Engineer: The target is a DUF6504 domain-containing protein from Alicyclobacillus.

Target sequence: MTRLVHRPIIVTETMPDTGAPAVFIDRGHKHVVKTVLDRWIESGKWWEGERYRTVYRVMTDTLAIYELELQGGKWTLYRVYD

Starting nanobody, numbered sequentially along the chain: QVQLQESGGGLVQAGGSLRLSCAASGRFKLTSHPGWFRQAPGTEREFVAAILARIYITYYADSVKGRFTISIDKAKNTVYLQMNSLKPEDTAVYYCAALERGHGGRMPIYWGQGTQVTVSS

This is the structural model for those sequences.
């Protein structure tokens, strides 16, 4: 079961080699990424000039799975797997 | 290597309906925002509709909202445009467009050859 959230988050640490999120804050709670499960690029509304976004599916130290996206320097929590 | 093939155009009376299809072939997968554009003589190509294939979010130009419906069949690698309540001003060549999932921040746009839609009064 998944839920679309699309909520701004703060990524406080990224992985040096890839830029993937390592630690993020959502609703004041710290989440530590243990595994990057997948990474892909998805278009924005290209007919309006919107930039592409990079999407990371990650698993945290609590075994939760999230999709985090980066667009134009801004991170959002896109999807929660529950 | 990438081929987008439109079909379903034709001549129809005002108030009528047409269903356009755009099949992608080869190793091309319809991802991100495949969509439809149209161009009437003497005008620039304009956006009609798009669908974010992964989660089925749809987008429409204001001029077609409520009359046109975009959909996708991922198993057939095909995007559709159902056009209802057609008006003479909908007369145009309709083009399918899609982006390939890219690397390095590029997502090249691929266009079909177009299919003519003519709406008579």
């Amino acid at each position: 079961m998944t839920r679309l959230v699309h909520r701004p988050i703060i990524v406080t640490e990224t992985m040096p080699d890839t830029g993937a999120p390592a630690v993020f804050i959502d609703r004041g709670h710290k989440h530590v990424v243990k595994t990057v499960l997948d990474r892909w690029i998805e278009s924005g509304k290209w007919w309006e000039g919107e930039r592409y976004r990079t999407v990371y599916r990650v698993m945290t130290d609590t075994l939760a799975i999230y999709e985090l996206e980066l667009q134009g320097g801004k991170w959002t929590l896109y999807r929660v797997y529950d | 290597q990438v081929q987008l093939q439109e079909s379903g155009g034709g001549l129809v009376q005002a108030g009528g309906s047409l269903r356009l299809s755009c099949a992608a072939s080869g190793r091309f997968k319809l991802t991100s925002h495949p969509g439809w554009f149209r161009q009437a003589p003497g005008t620039e190509r304009e956006f009609v509709a798009a669908i974010l294939a992964r989660i089925y979010i749809t987008y429409y130009a204001d001029s077609v909202k409520g009359r046109f419906t975009i959909s996708i069949d991922k198993a057939k690698n095909t995007v559709y445009l159902q056009m209802n309540s057609l008006k003479p001003e909908d007369t145009a060549v309709y083009y399918c467009a899609a982006l390939e999932r890219g690397h390095g921040g590029r997502m090249p746009i691929y266009w079909g050859q177009g299919t003519q839609v003519t709406v008579s009064s």

Analyst: Every structure and binding outcome here comes from computation rather than experiment.

Engineer: The first step is Arg101 to Tyr in the binder's CDR3, where arginine rests against the target's Trp40. Does that leave binding better or worse?

Analyst: Neither; predicted binding is about equal. Tyrosine lies against the target's Ile41 instead, while the binder's Ile55 loses touch with the target's Leu4. The exchange seems to gain nothing, so the starting design remains the parent sequence.

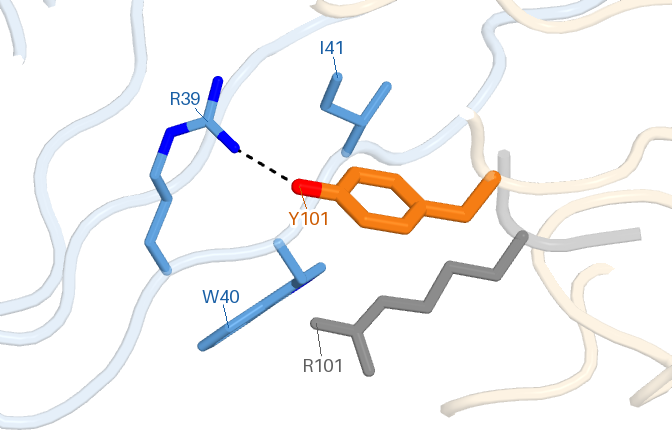
Arg101 to Tyr near target Trp40 and Ile41, with the old side chain gray, the new one orange and target residues blue. Throughout, dashed lines are the polar contacts of just the one model drawn; the text counts only contacts that most of the models share.

Engineer: Next come Ala50 to Glu in CDR2 and Gly105 to Val in CDR3. Ala50 touches the target's Trp47, and Gly105 grazes its Ile41 and Tyr52. How does binding change?

Analyst: Predicted binding erodes sharply, and no reliable complex emerges. A charge pressed against tryptophan could be costly, as could losing glycine's flexibility, but the effects can't be separated.

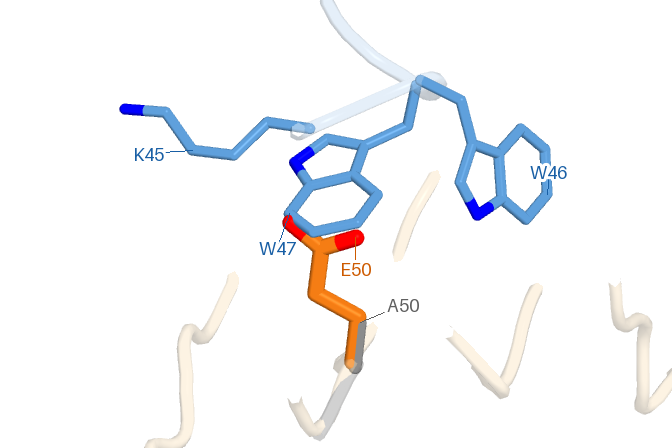
Ala50 to Glu, overlaid on the parent's pose, near target Trp46 and Trp47.

Engineer: What is your verdict on Arg54 to Gln in CDR2 with Leu99 to Tyr in CDR3? Arg54 forms salt bridges with the target's Glu42 and Glu67 and leans on its Trp40 and Tyr78, close to its like-charged Arg79. Leu99 meets the target's Trp46.

Analyst: Unfavourable; predicted binding falls steeply, and the binder's placement becomes uncertain. Neutral glutamine cannot form those salt bridges, and tyrosine may crowd the tryptophan.

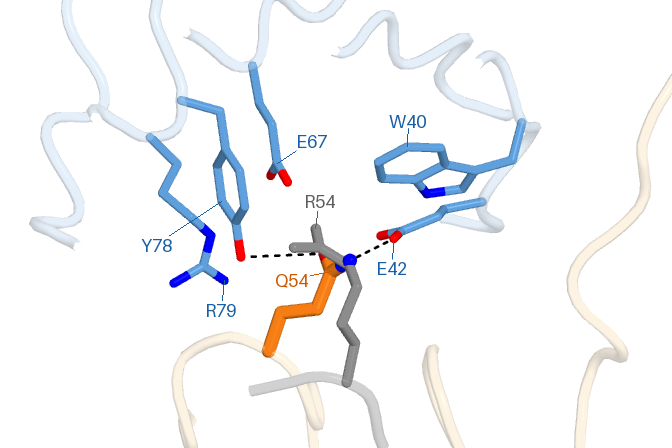
Arg54 to Gln among target Trp40, Glu42, Glu67, Tyr78 and Arg79.

Engineer: Take His33 to Arg in CDR1, with Arg54 to Gly and Tyr59 to His in CDR2. His33 hydrogen-bonds to the target's Ser43, Gly44 and Trp46 and touches its Trp47. Arg54 holds the two glutamates, and Tyr59 lies along the target's Lys45 and Trp47. Better or worse?

Analyst: Much worse in the prediction, with no dependable pose. Hydrogen bonding, charge pairing and aromatic packing are all at stake together, so no single mutation takes the blame.

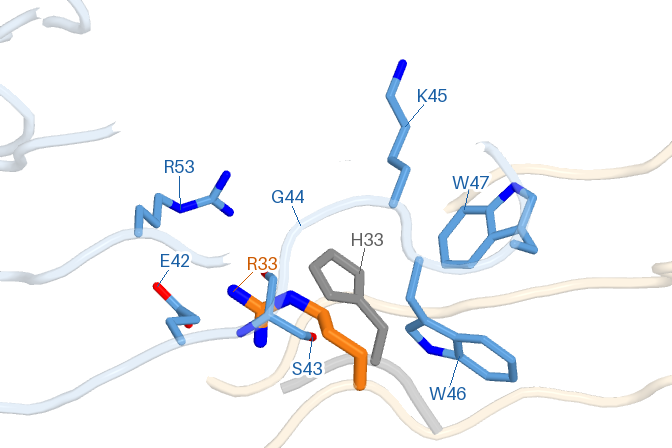
His33 to Arg, overlaid on the parent's pose, near target Ser43, Gly44, Trp46 and Trp47.

Engineer: What does Gly105 to Phe do alone? That glycine only brushes the target's Ile41 and Tyr52.

Analyst: It greatly weakens predicted binding and leaves the complex unresolved. Such faint contacts don't explain the loss. Perhaps CDR3 needs a backbone shape that glycine allows, or has no room for a ring there.

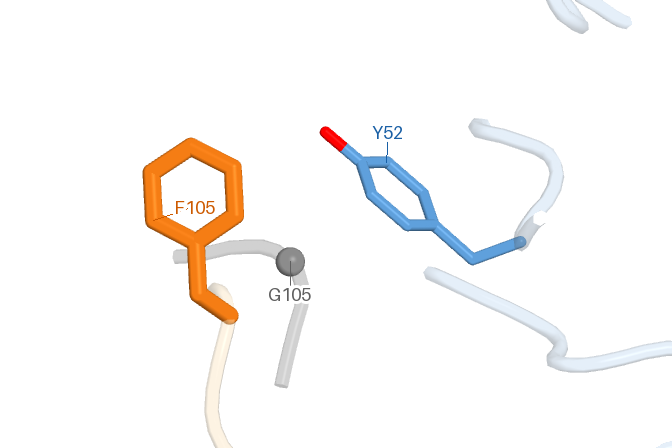
Gly105 to Phe near target Tyr52.

Engineer: How do you judge Leu52 to Phe in CDR2, where leucine sits against the target's Glu42?

Analyst: Neutral; predicted binding is roughly flat. Phenylalanine keeps that contact, and the binder's Arg54 now packs against the same glutamate too. The site seems to accept either hydrophobic side chain, and the parent sequence stays unchanged.

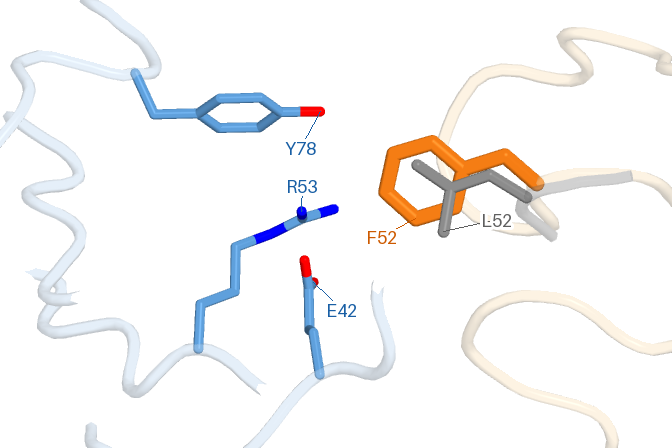
Leu52 to Phe near target Glu42, Arg53 and Tyr78.

Engineer: Does pairing Tyr59 to Trp with Leu99 to Tyr help or hurt? Tyr59 contacts the target's Lys45 and Trp47, and Leu99 its Trp46.

Analyst: It is predicted to hurt badly, and the model finds no convincing arrangement. Both mutations add bulk against the target's adjacent helical tryptophans, so crowding is plausible at either site.

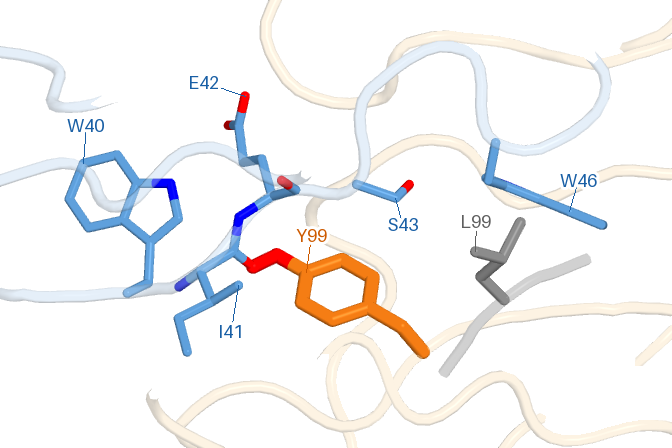
Leu99 to Tyr near target Ser43 and Trp46.

Engineer: Now Ser32 to Asn in CDR1, with Leu99 to Val and Arg101 to Tyr. Ser32 hydrogen-bonds to the backbone of the target's Ser43, while Leu99 and Arg101 touch its Trp46 and Trp40. What happens to binding?

Analyst: Predicted binding gets a boost, and this becomes the parent sequence. Asn32 keeps the hydrogen bond, and Val99 still meets the tryptophan. Tyr101 reaches the target's Ile41 and Tyr52, and the binder's Met107 also gains contact with Tyr52. The fit may be snugger, but Tyr101 alone was neutral, so credit belongs to the combination.

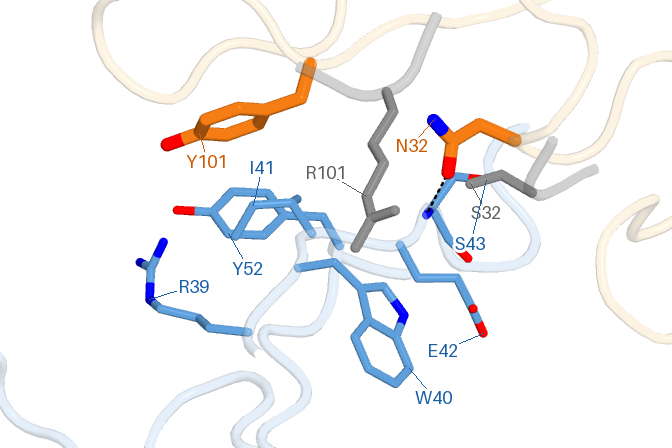
Ser32 to Asn and Arg101 to Tyr near target Trp40, Ile41, Ser43 and Tyr52.

Engineer: What verdict does Arg54 to Val get? In this parent, arginine lies on the target's Trp40 and pairs with its Glu42.

Analyst: Strongly unfavourable; predicted binding drops and the pose becomes unreliable. With this mutation isolated, the likely cause is that short, uncharged valine cannot replace arginine's reach and positive charge.

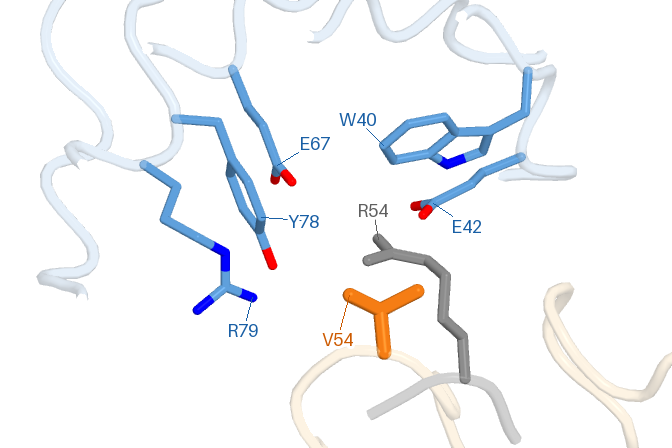
Arg54 to Val near target Trp40, Glu42 and Glu67.

Engineer: Is the binder better or worse with Asn32 to Tyr and, in CDR3, Arg106 to Leu? Asn32 hydrogen-bonds to the backbone of the target's Ser43, and Arg106 has no lasting target contact.

Analyst: Far worse, by prediction, with no trustworthy complex. Tyrosine may be too large to sit so close to the target's backbone, though an indirect effect of Leu106 remains possible.

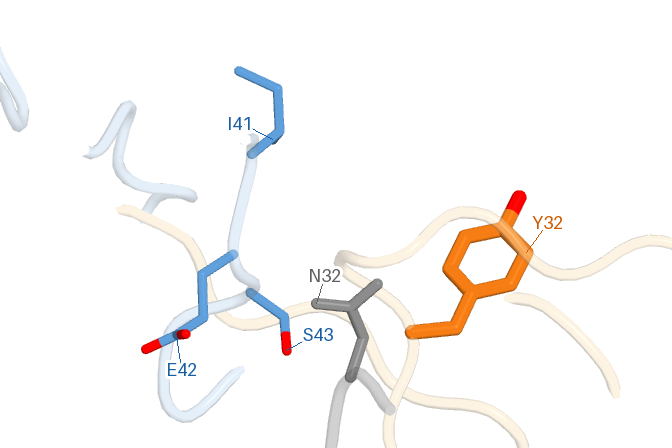
Asn32 to Tyr, overlaid on the parent's pose, near target Ile41, Glu42 and Ser43.

Engineer: Explain the effect of Asn32 to Tyr, His33 to Arg and Tyr101 to Arg together. The first two residues grip the target's loop around Ser43, and Tyr101 touches its Ile41 and Tyr52.

Analyst: They erode predicted binding severely, leaving the placement in doubt. Arg101 was tolerated in the starting design, so I suspect the two longer CDR1 side chains disturb the hydrogen bonds.

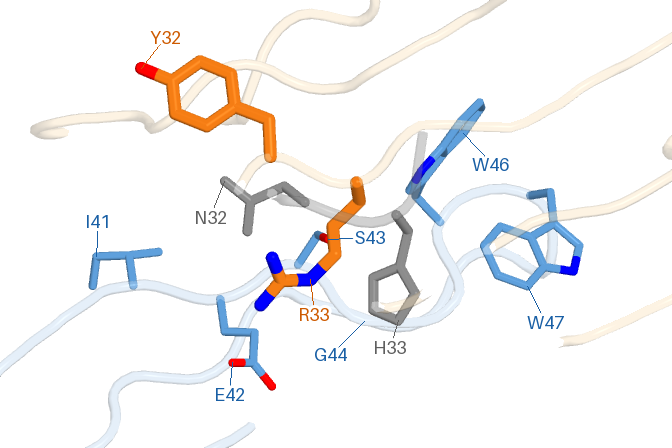
His33 to Arg and Asn32 to Tyr, overlaid on the parent's pose, near target Ser43, Gly44 and Trp47.

Engineer: And your verdict on Tyr101 to Phe with Gly105 to Ser? Tyr101 rests on the target's Ile41 and Tyr52, and Gly105 just skims the latter.

Analyst: Unfavourable; predicted binding plunges, and no pose is well supported. One mutation removes a hydroxyl and the other adds a small side chain. Given the Phe105 result, losing glycine is a suspect, but this pair doesn't isolate it.

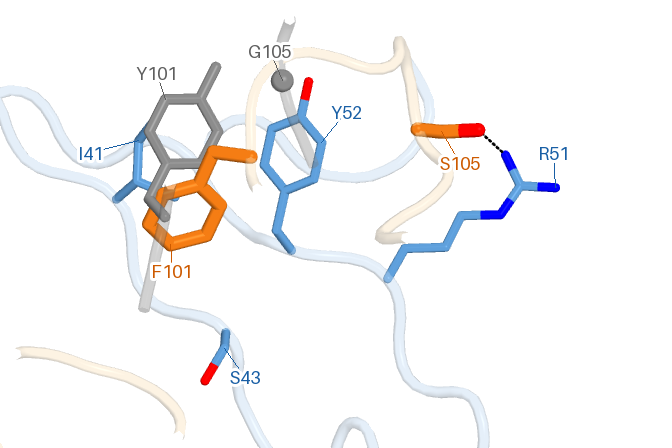
Tyr101 to Phe and Gly105 to Ser near target Ile41 and Tyr52.

Engineer: Tell me whether Ile55 to Asp in CDR2 beats the parent sequence. Here isoleucine hardly reaches the target's Tyr78 and Arg79.

Analyst: It does; predicted binding is better, and Asp55 carries forward. It packs against and hydrogen-bonds to the target's Tyr78, and forms a salt bridge with its Arg79. A loose hydrophobic contact becomes a complementary polar one, which may also ease repulsion between that arginine and the binder's Arg54.

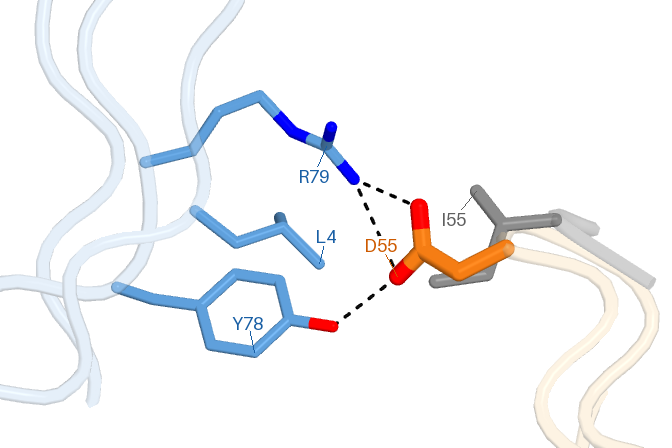
Ile55 to Asp near target Leu4, Tyr78 and Arg79.

Engineer: How do Asn32 to Tyr and Asp55 to Ile change binding? Asn32 touches the target's Glu42 and Ser43, and Asp55 engages its Tyr78 and Arg79.

Analyst: They cut predicted binding heavily, and the complex is no longer well defined. Isoleucine gives up the salt bridge, but the previous parent held its pose with Ile55. Only Tyr32 distinguishes this variant from that design, which points to a poor fit for the ring.

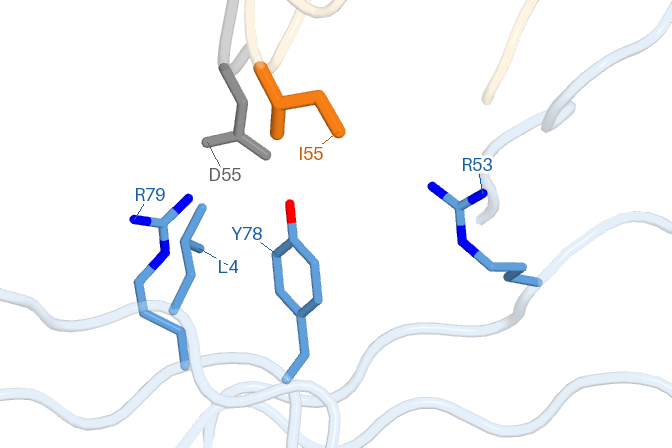
Asp55 to Ile near target Leu4, Tyr78 and Arg79.

Engineer: How would you rate Arg54 to Ser? Arginine now bridges the target's Glu42 and Glu67 and lies against its Trp40.

Analyst: Very unfavourable; predicted binding goes down. Serine only grazes the target's Glu42, the binder's Phe-tolerant position 52 loses its leucine contact with that glutamate, and Asp55 stops packing against the target's Tyr78. Arginine appears to anchor the surrounding CDR2 as well as supply charge.

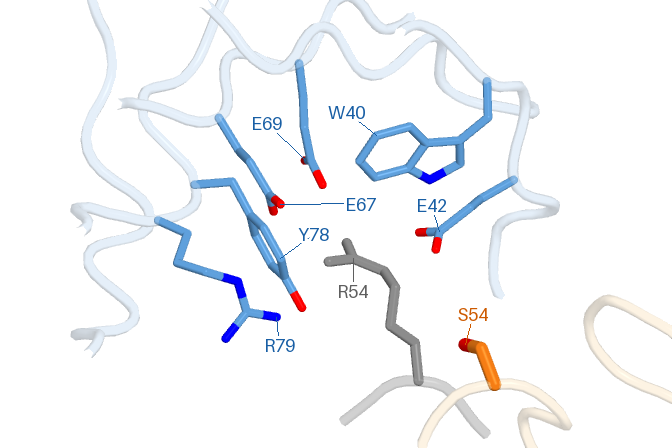
Arg54 to Ser near target Trp40, Glu42, Glu67 and Tyr78.

Engineer: Consider His33 to Arg, Asp55 to Ile and, in CDR3, Met107 to Asp. His33 bonds to the target's Ser43 loop, Asp55 pairs with its Arg79, and Met107 touches its Ser43 and Tyr52. Better or worse?

Analyst: Predicted binding is much worse, without a credible pose. Besides removing a salt bridge, the set may disrupt the histidine's hydrogen bonds and puts a charge where methionine packed. Their shares are unknown.

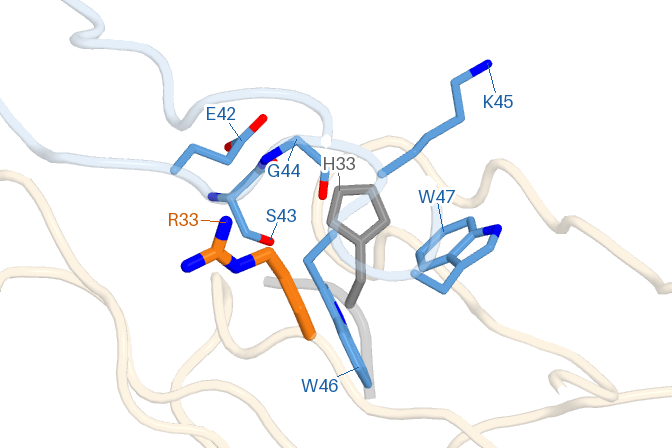
His33 to Arg, overlaid on the parent's pose, near target Ser43, Gly44, Trp46 and Trp47.

Engineer: What follows from Asn32 to His, His33 to Arg and Tyr101 to Arg? The CDR1 pair hydrogen-bonds to the target's Ser43, and Tyr101 meets its Ile41.

Analyst: Predicted binding erodes greatly, and the docking is uncertain. Every variant with Arg33 has fared this way, suggesting that histidine's compact ring suits this loop, although Arg33 always comes with other mutations.

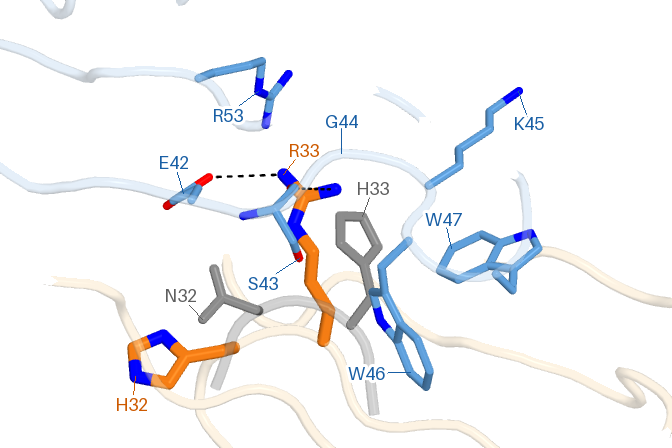
His33 to Arg and Asn32 to His near target Glu42, Ser43, Gly44 and Trp47.

Engineer: What is the verdict on Ala50 to Ile with Gly105 to Pro? Alanine sits against the target's Trp47, and glycine lightly touches its Tyr52.

Analyst: Unfavourable; predicted binding falls a long way, with no settled pose. Isoleucine may overfill the space beside the tryptophan, and proline restricts the loop's backbone. Either could be responsible.

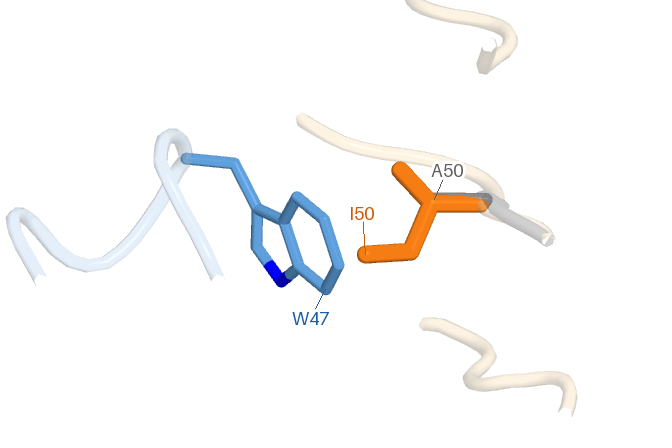
Ala50 to Ile, overlaid on the parent's pose, near target Trp47.

Engineer: Do Leu52 to Phe and, in CDR3, Gly102 to Lys leave binding better or worse? Leu52 contacts the target's Glu42, while Gly102 has no persistent partner.

Analyst: Better in the prediction, and both are kept. Phe52 still lies against the glutamate, and Lys102 makes no regular target contact, so the contacts don't explain the gain. Phe52 was neutral in an earlier parent, but that doesn't prove lysine is responsible here.

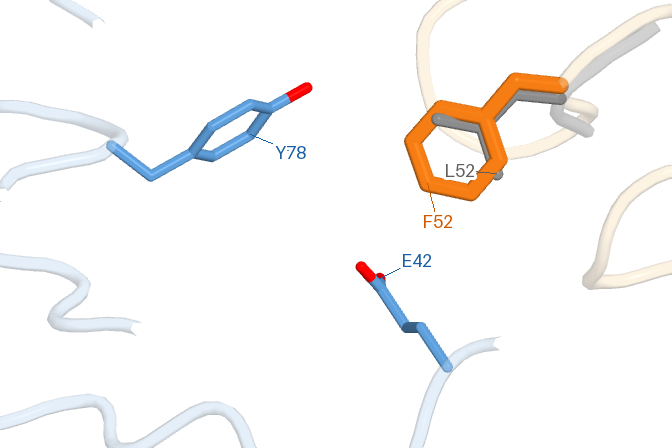
Leu52 to Phe near target Glu42 and Tyr78.

Engineer: Which design comes out best overall?

Analyst: That one, carrying Ser32 to Asn, Leu52 to Phe, Ile55 to Asp, Leu99 to Val, Arg101 to Tyr and Gly102 to Lys. It is predicted to bind far better than the start, with a confidently modelled interface.

Final sequence: QVQLQESGGGLVQAGGSLRLSCAASGRFKLTNHPGWFRQAPGTEREFVAAIFARDYITYYADSVKGRFTISIDKAKNTVYLQMNSLKPEDTAVYYCAAVEYKHGGRMPIYWGQGTQVTVSS

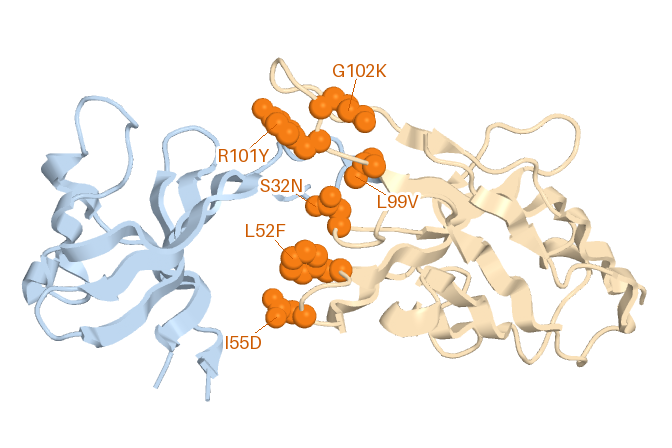
The whole final complex, with the target pale blue, the binder pale orange and side chains that differ from the start as orange spheres.

Engineer: So what does this target want from a binder?

Analyst: The predictions favour a close hydrophobic fit around the target's Trp46 and Trp47, supplied by the binder's Phe37, Phe47, Ala50, Tyr59, Ala97, Val99 and Ile109. They favour compact hydrogen-bonding residues, Asn32 and His33, against the target's Ser43 loop, with the binder's Tyr101 and Met107 covering the target's nearby Ile41 and Tyr52.

In CDR2 they favour matched charges: Arg54 for the target's Glu42 and Glu67, and Asp55 for its Arg79 and Tyr78. Binder position 52 accommodates leucine or phenylalanine.

The clearest things to avoid are replacing Arg54 with a short neutral residue and putting a large ring at binder position 32 or 105, where Gly105 is safest kept despite its slight contact. Arg33 and extra bulk at positions 50, 59 and 99 also look risky, though that evidence comes only from combined mutations.